# Side-chain replacements in a minibinder against a PhzF family protein

The target is a PhzF family phenazine biosynthesis protein from Propionibacteriaceae.

Target sequence: MRPVDHVLRVFTDAEGRFGNFLGVFLDTAAWSDEFCQSRAADLGFSETVFVDDIRTGRIRIFTPTVKLGFAGHPTVGAAWLIDHLGHEVHTLECEVGTVYSVATQLGATVLADPAWSPPIDLTQVASPEVVDSYRPWEGSHEYVWAWIDEARGIVRARAFVDEVGIEEDEATGSAAILLAAHLNRALRIHQGVGSRIDVGPTHTSKVALSEDVKLDR

Starting binder sequence: MSKPLRFTPSEARQFRRFMRGFKRYEDAAEANGGTLTPEQSEKAELLAIAFVVLLSMVRDRQEARDR

Backbone model:
């Protein structure tokens, strides 16, 4: 069994804390979907990305239980890692299609179609304090949010997903994309304990998603 | 008033990468009668958004250091 090649943190704060872990396997073009799925299940991170061809940015994305056509933090993490490894690639090739990307030393920005995000209820509450005290019910599938500073586009959010029991996701790129599309404006989202997600519309229907990335190992 | 941005050598290299990227789209537009294709326009906009992110990161680092 080949060990994971890299583990990243995506959606970190400026000091590399918080965010979500992302497992990365490289040179996986010969791996079946079934084998990739088993590796993702073994790691148990929210998502794992398989870089089939680093030169073209061809990737496959899996949760522990299912293959995804697109997910926000795996594409940001992959774009950053590929650049970090010395490959200047401006696109990723996902199952949903081509994802345009720009990487820096600190993170990446990707161009996402809101239609790629799985549905989640966008629940606005009165204040960040109500977000912080929010109690999800069994079966919750919602992104609970409030303005910290509406004029500046600063948002407090928490994500609750009940697909394998009640679970709060620390940082949720797909939901951030939907919120920015819904509000049709740039947002800086403070999610979970301390994660940050920058997201905003473009001149098309697509949304730019920007995130800090750190190499964990 | 905002203080002038000061770049580290690493940040300056990233800045120059962005400038080469923008030059690429400038050249593409000149070669095509002053226009970009829809694909080029999306990529150029994404580059501009990422550049603003770079500037924000430089400012954040500088402000943390100055505290």
């Amino acid at each position: 069994m080949r060990p994971v090649d890299h583990v990243l943190r995506v959606f970190t704060d400026a000091e590399g804390r918080f965010g979500n872990f992302l497992g990365v396997f490289l040179d996986t073009a010969a791996w079946s979907d079934e084998f990739c799925q088993s590796r993702a299940a073994d790691l148990g991170f929210s998502e794992t990305v398989f870089v089939d061809d680093i030169r073209t940015g061809r990737i496959r994305i899996f949760t522990p239980t299912v293959k995804l056509g697109f997910a926000g933090h795996p594409t940001v993490g992959a774009a950053w890692l590929i650049d970090h490894l010395g490959h200047e690639v401006h696109t990723l090739e996902c199952e949903v299609g081509t994802v345009y990307s720009v990487a820096t030393q600190l993170g990446a920005t990707v161009l996402a179609d809101p239609a790629w995000s799985p549905p989640i209820d966008l629940t606005q509450v009165a204040s960040p304090e109500v977000v912080d005290s929010y109690r999800p019910w069994e079966g919750s599938h919602e992104y609970v949010w409030a303005w910290i500073d509406e004029a500046r586009g600063i948002v407090r959010a928490r994500a609750f997903v009940d697909e394998v029991g009640i679970e709060e996701d620390e940082a949720t790129g797909s939901a951030a994309i939907l919120l920015a599309a819904h509000l049709n404006r740039a947002l800086r989202i403070h999610q979970g304990v301390g994660s940050r997600i920058d997201v905003g519309p473009t001149h098309t229907s697509k949304v730019a998603l920007s995130e800090d990335v750190k190499l964990d190992r | 008033m905002s203080k002038p941005l000061r770049f580290t050598p690493s940040e300056a290299r990233q800045f120059r990468r962005f400038m080469r990227g923008f030059k690429r789209y400038e050249d593409a537009a000149e070669a095509n009668g002053g226009t970009l294709t829809p694909e080029q326009s999306e990529k150029a906009e994404l580059l501009a958004i990422a550049f603003v992110v770079l500037l924000s990161m430089v400012r954040d680092r500088q402000e943390a250091r100055d505290r």

All structures and outcomes described here come from computation, and none has been measured.

## Helix 2 along the target's strands and loops

The first mutant carries Glu45Tyr, replacing a binder glutamate that rests against target Thr202 and His203 and hydrogen-bonds to both the backbone and side chain of His203. The binder's predicted hold on the target is much weaker, and the starting design remains the current lead. No reliable bound arrangement emerges. The aromatic ring probably cannot reproduce the carboxylate's hydrogen bonds and may also crowd the target loop.

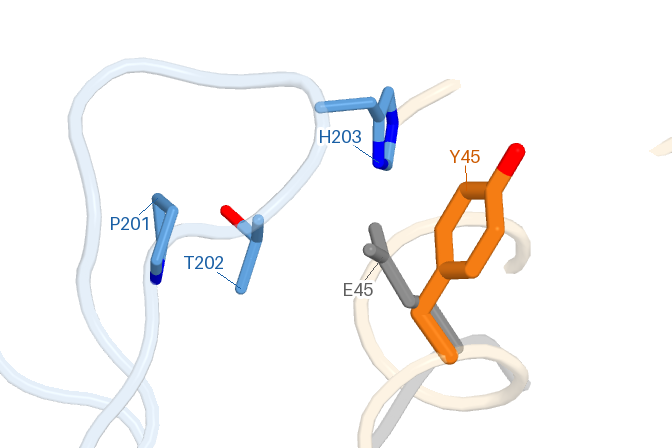
Glu45Tyr beside target Pro201, Thr202 and His203, with the old side chain in gray, the new one in orange and target residues in blue. Here and below, any dashes link polar atoms that lie close in one sampled model; only those that persist from model to model count as bonds in the text.

Glu45Gly removes the same His203-binding side chain altogether. Versus the current lead, this mutant is predicted to be the weaker binder. Gly45 only grazes target His203, and although binder Ser41 gains a hydrogen bond to that histidine, binder Leu46 loses contact with target Val110. The loss of the glutamate's hydrogen bonds is a likely cause, perhaps compounded by glycine's low helix propensity.

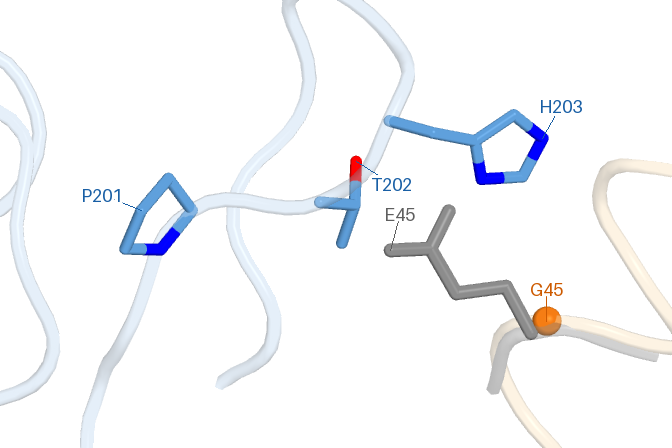
Glu45Gly with target Pro201, Thr202 and His203.

Farther along helix 2, Ser56Tyr enlarges a residue in marginal contact with target Arg188. The replacement is computed to be neutral for binding and is not kept. Tyrosine engages Arg188 no more closely than serine does, suggesting that the ring finds little to pack against. Binder Arg59 now lies near the like-charged target Arg188, and binder Leu46 parts from target Val110.

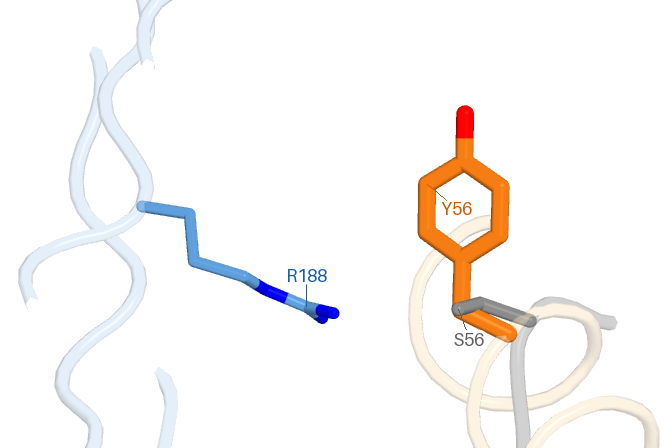
Ser56Tyr with target Arg188.

Glu42Arg reverses the charge of a helix 2 residue that contacts target Tyr100, Leu111 and Thr204, with a hydrogen bond to Thr204 and a salt bridge to target Lys206. With this replacement, binding is expected to fall sharply. The mutant cannot be placed on the target with confidence. Arginine may be too long for the site, and it would bring a positive charge toward the target lysine.

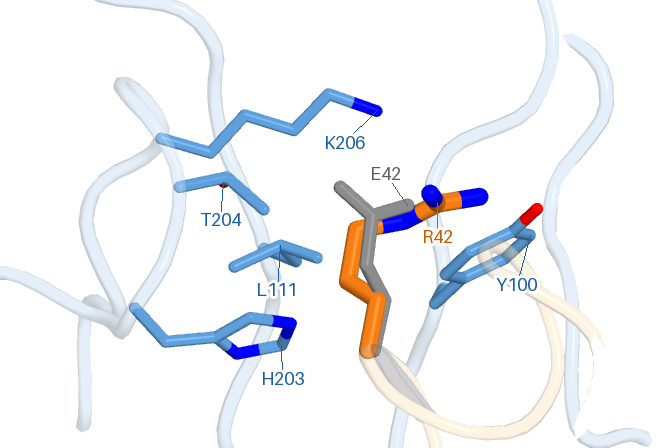
Glu42Arg overlaid on the current lead's pose, with target Tyr100, Leu111, His203, Thr204 and Lys206.

Glu42Phe puts an uncharged ring in place of the same glutamate, amid target Tyr100, Leu111, Thr204 and Lys206. For this mutant, predicted affinity declines steeply, and the bound geometry is again uncertain. Because phenylalanine and arginine differ in charge but are both large, crowding is a plausible common cause.

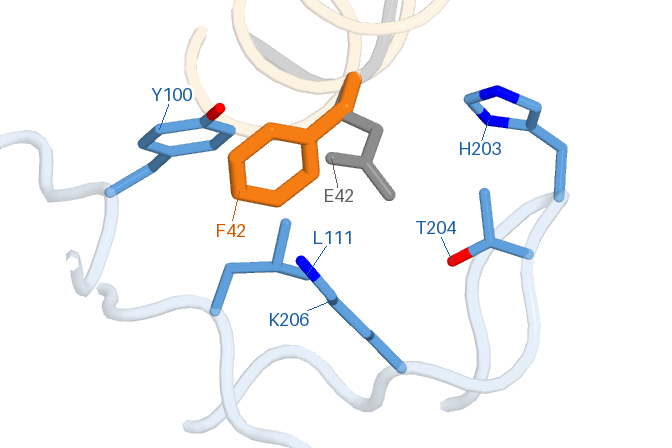
Glu42Phe overlaid on the current lead's pose, with target Tyr100, Leu111, His203, Thr204 and Lys206.

## Helix 1 and the target segment from Tyr100 to Leu106

Glu11Asp shortens a helix 1 side chain that has no persistent contact with the target. The binder's modelled hold is stronger, and this mutant becomes the current lead. Asp11 also lacks a steady partner in this model, but helix 2 contacts change: binder Leu54 meets target Thr104, binder Met57 reaches target Glu211 and Asp212, and binder Leu46 loses target Val110. A small shift in how the binder sits could be responsible, as contacts at position 11 do not explain the gain.

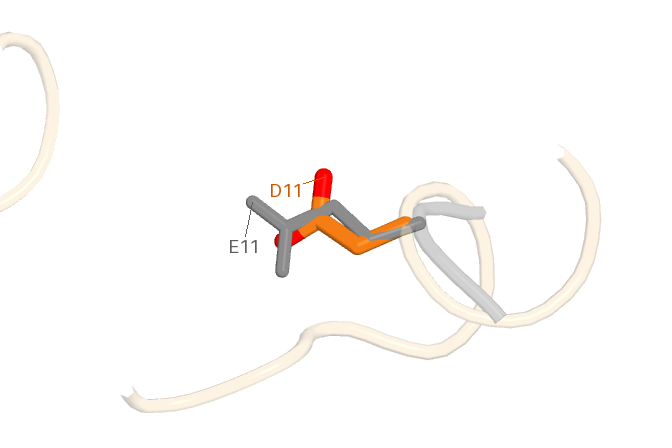
Glu11Asp, with no target residue near enough to be drawn.

On this background, Glu39Asp shortens a helix 2 residue lying against target Tyr100. Relative to the current lead, the mutant is predicted to bind about equally well, and it is not retained. Asp39 hydrogen-bonds to the tyrosine, while binder Asp60 gains contact with target Arg196. Exchanging packing for a hydrogen bond appears to be an even trade.

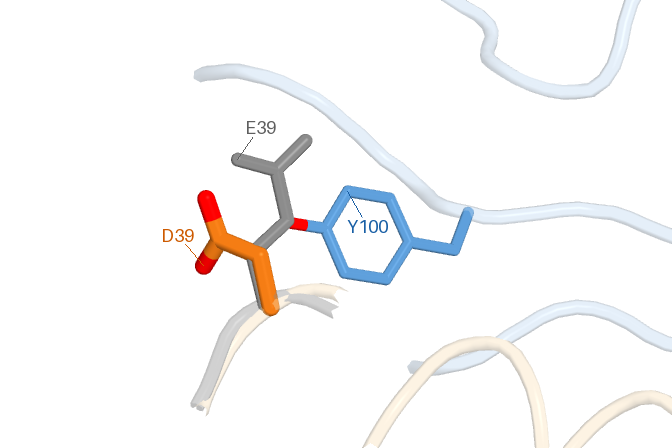
Glu39Asp with target Tyr100.

Leu54Trp places a larger, aromatic side chain at the helix 2 position that touches target Thr104. The computed effect on binding is strongly stabilizing, making Glu11Asp/Leu54Trp the current lead. Trp54 keeps the Thr104 contact, extends to target Leu106 and hydrogen-bonds to target Gln105. Binder Ala50 and Val53 gain contacts with target Thr109 and Asp198, respectively, while binder Phe18 loses target Val102. The indole probably suits this site because it combines a broad nonpolar face with a hydrogen-bond donor.

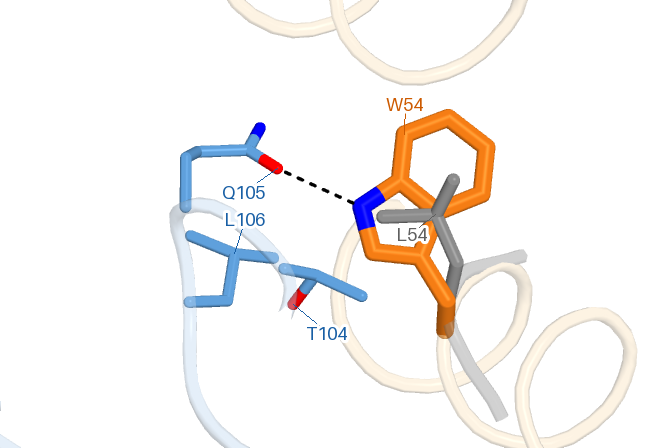
Leu54Trp with target Thr104, Gln105 and Leu106.

## The helix 1 flank and the middle of helix 2

Arg24Asn removes a positive charge from helix 1, where the arginine only brushes target Glu88 and His90. If this replacement is made, binding is expected to stay flat, so the current lead stands. Asn24 has no lasting target contact, which suggests that the arginine contributes little.

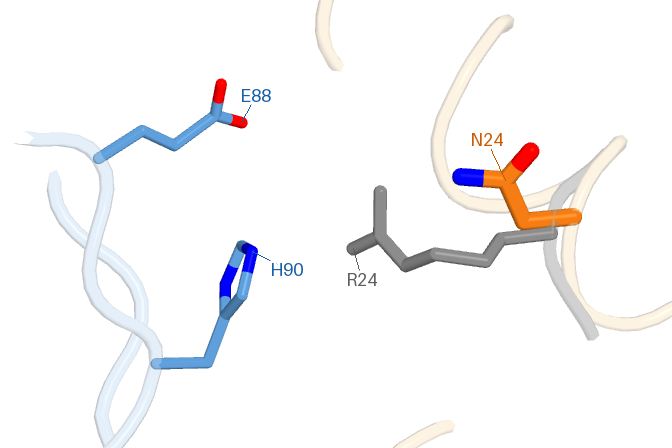
Arg24Asn with target Glu88 and His90.

Val53Tyr enlarges a helix 2 residue that sits against target Asp198 and Ser210. Predicted affinity holds steady, and the replacement is set aside. Tyr53 touches the same partners, so its extra bulk appears to be tolerated without benefit. Elsewhere, binder Phe18 regains target Val102, binder Asp60 rests against target Arg196, and binder Leu46 loses target Thr109.

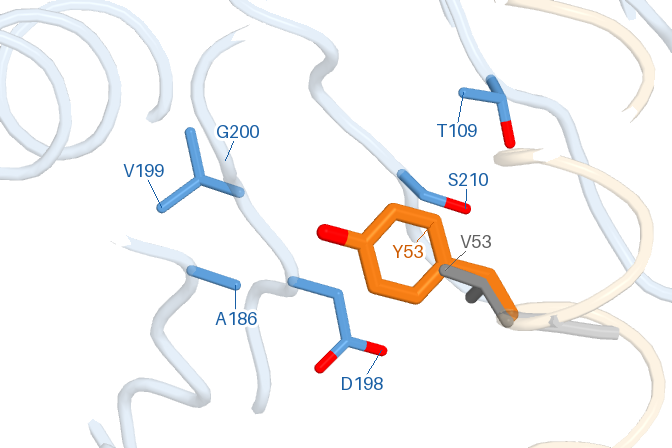
Val53Tyr with target Thr109, Ala186, Asp198, Val199, Gly200 and Ser210.

Arg24Tyr substitutes an aromatic ring for the binder arginine that skims target Glu88 and His90. In this mutant, the predicted hold on the target is essentially unchanged. The tyrosine finds no consistent partner, probably because it lies at the rim of the interface, and it is not kept.

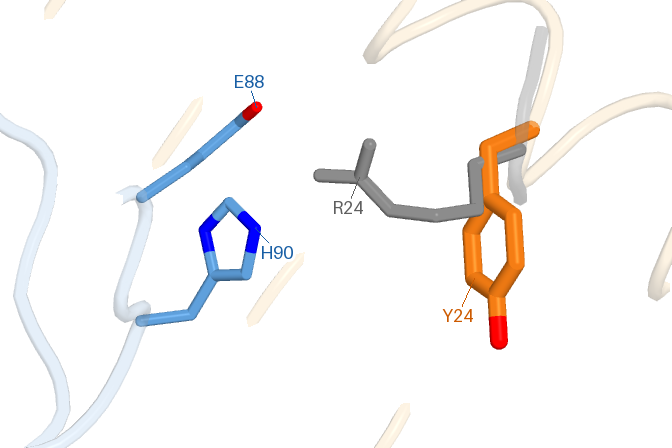
Arg24Tyr with target Glu88 and His90.

Arg24Lys preserves the positive charge near the same two target residues on a somewhat shorter side chain. Compared with the current lead, this mutant is modelled as an equally good binder, and arginine stays. Lys24 makes only glancing contact with target His90. Neither charge nor shape seems to matter much at this position.

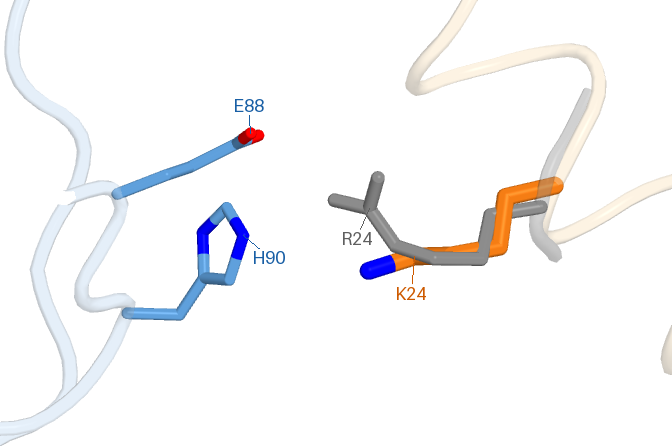
Arg24Lys with target Glu88 and His90.

Ala50Leu adds nonpolar bulk in the middle of helix 2, where the alanine methyl group meets target Val102 and Thr109. The replacement is predicted to be severely destabilizing for binding and is dropped. No dependable model of the complex results. Alanine likely lets the helix lie close to the target strands, whereas leucine would wedge the surfaces apart.

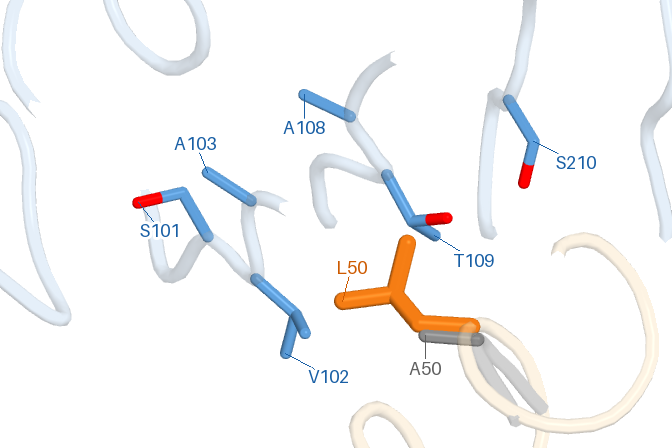
Ala50Leu overlaid on the current lead's pose, with target Ser101, Val102, Ala103, Ala108, Thr109 and Ser210.

## The C-terminus and the length of helix 2

Arg67Met replaces the binder's terminal loop residue, which is in faint contact with target Glu15. With methionine here, binding is expected to remain level, and the current lead is unchanged. Met67 makes no stable target contact. A charge pair at a presumably mobile, solvent-exposed terminus may be worth little.

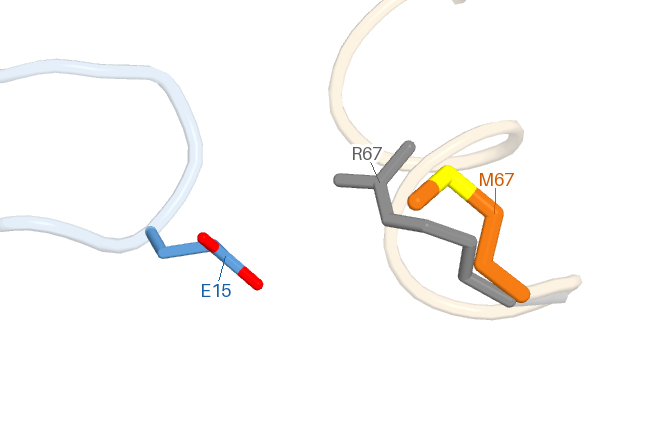
Arg67Met with target Glu15.

Val58Phe introduces a ring at a helix 2 position that just reaches target Leu106. For this mutant, computed affinity declines, so valine is retained. Phe58 contacts Leu106 no more firmly, and binder Ala50 loses target Thr109. The ring may disturb the seating of the helix without adding useful packing.

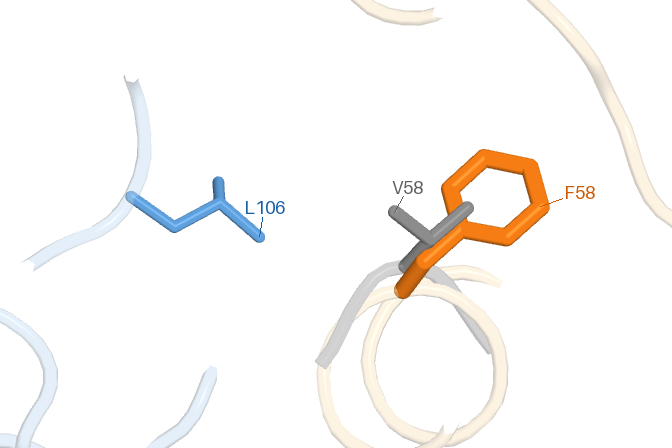
Val58Phe with target Leu106.

Ile49His puts a polar ring in place of a helix 2 isoleucine that leans on target Ala208. The binder's predicted hold is about the same, and the replacement is not carried forward. His49 keeps that contact, adds target Gly200 and hydrogen-bonds to the backbone of target Pro201. Binder Ser56 gains a hydrogen bond to target Arg196, but binder Asp60 loses its salt bridge to target Arg188. That loss and the cost of desolvating histidine may offset the new interactions.

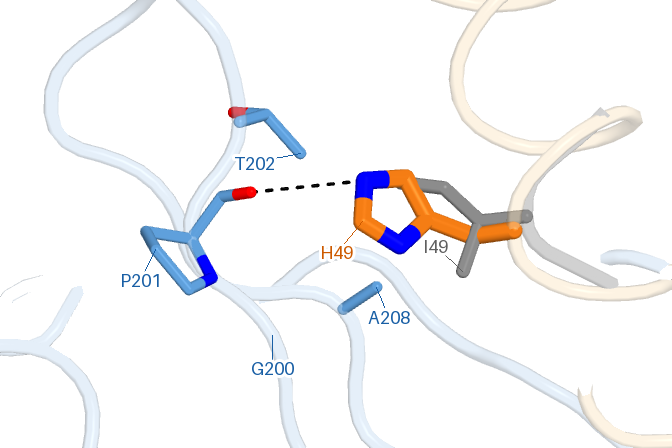
Ile49His with target Gly200, Pro201, Thr202 and Ala208.

Arg61Glu reverses the charge of a residue late in helix 2 that lies against target Leu106. Versus the current lead, the mutant is predicted to be a comparable binder and is not adopted. Glu61 trades the leucine contact for a salt bridge to target Lys214. Binder Arg67 also pairs with target Glu15, while binder Glu39 loses target Tyr100. The new salt bridges probably yield little because water competes for the charged groups.

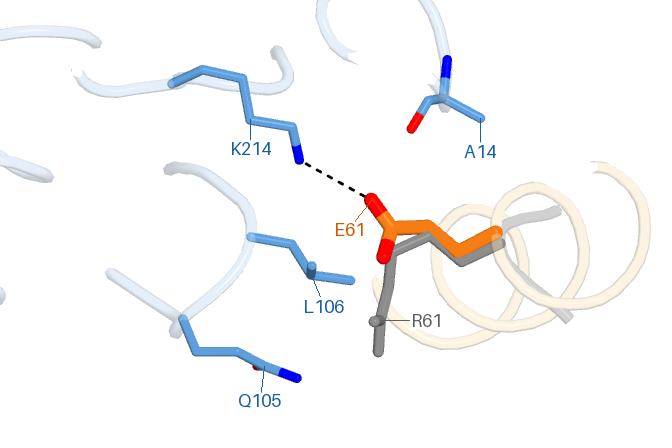
Arg61Glu with target Ala14, Gln105, Leu106 and Lys214.

Glu42Ala truncates the binder glutamate that touches target Tyr100 and Leu111, hydrogen-bonds to target Thr204 and pairs with target Lys206. The computed verdict is neutral for binding, and the current lead stands. Of those partners, Ala42 keeps only Tyr100, while binder Ser56 gains a hydrogen bond to target Arg196. The glutamate's polar contacts thus appear dispensable, supporting size as the main difficulty with arginine and phenylalanine here.

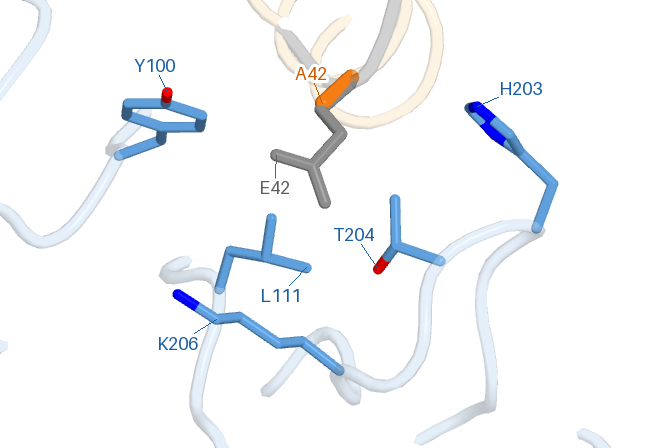
Glu42Ala with target Tyr100, Leu111, His203, Thr204 and Lys206.

## The interface as a whole

The best design overall is Glu11Asp/Leu54Trp, which is predicted to bind far better than the starting design. Its interface is modelled with confidence, and in this complex binder Asp11 joins Trp54 in hydrogen-bonding to target Gln105.

Final binder sequence: MSKPLRFTPSDARQFRRFMRGFKRYEDAAEANGGTLTPEQSEKAELLAIAFVVWLSMVRDRQEARDR

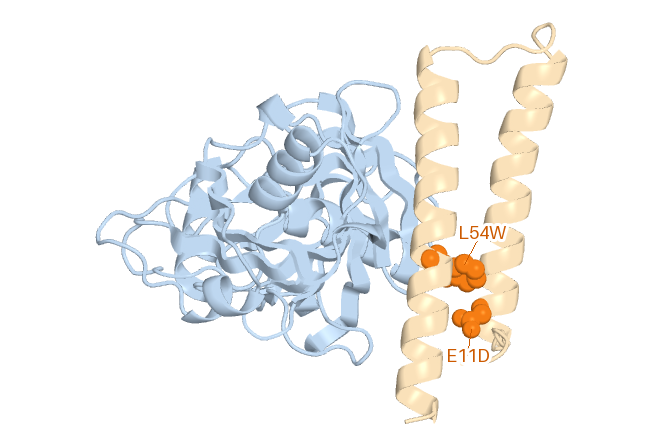
The whole final complex, with the target in pale blue, the binder in pale orange and the Glu11Asp/Leu54Trp side chains as orange spheres.

The predictions favor a helix seated closely on the target strands around Tyr100, Val102, Thr109 and Leu111, a surface covered by binder Leu46, Leu47 and a small alanine at position 50. On one side of this core, they favor glutamate at binder position 45 to hydrogen-bond with target His203. On the other, they favor tryptophan at 54, which spans target Thr104 to Leu106 and gives the largest predicted gain. Aspartate is preferred to glutamate at binder position 11, for less certain reasons. Binder Gln14 and Phe18 also meet target Thr104, and binder Arg17 pairs with target Asp83, although these positions are untested.

The replacements to avoid, according to the models, are leucine at binder position 50, arginine or phenylalanine at 42 (where alanine suffices), glycine or tyrosine at 45, and phenylalanine at 58. Binder positions 24, 39, 49, 53, 56, 61 and 67 tolerate the replacements tried without predicted benefit, even where a new hydrogen bond or salt bridge forms. Added bulk appears to be favored only where it has both room and a complementary target surface within reach.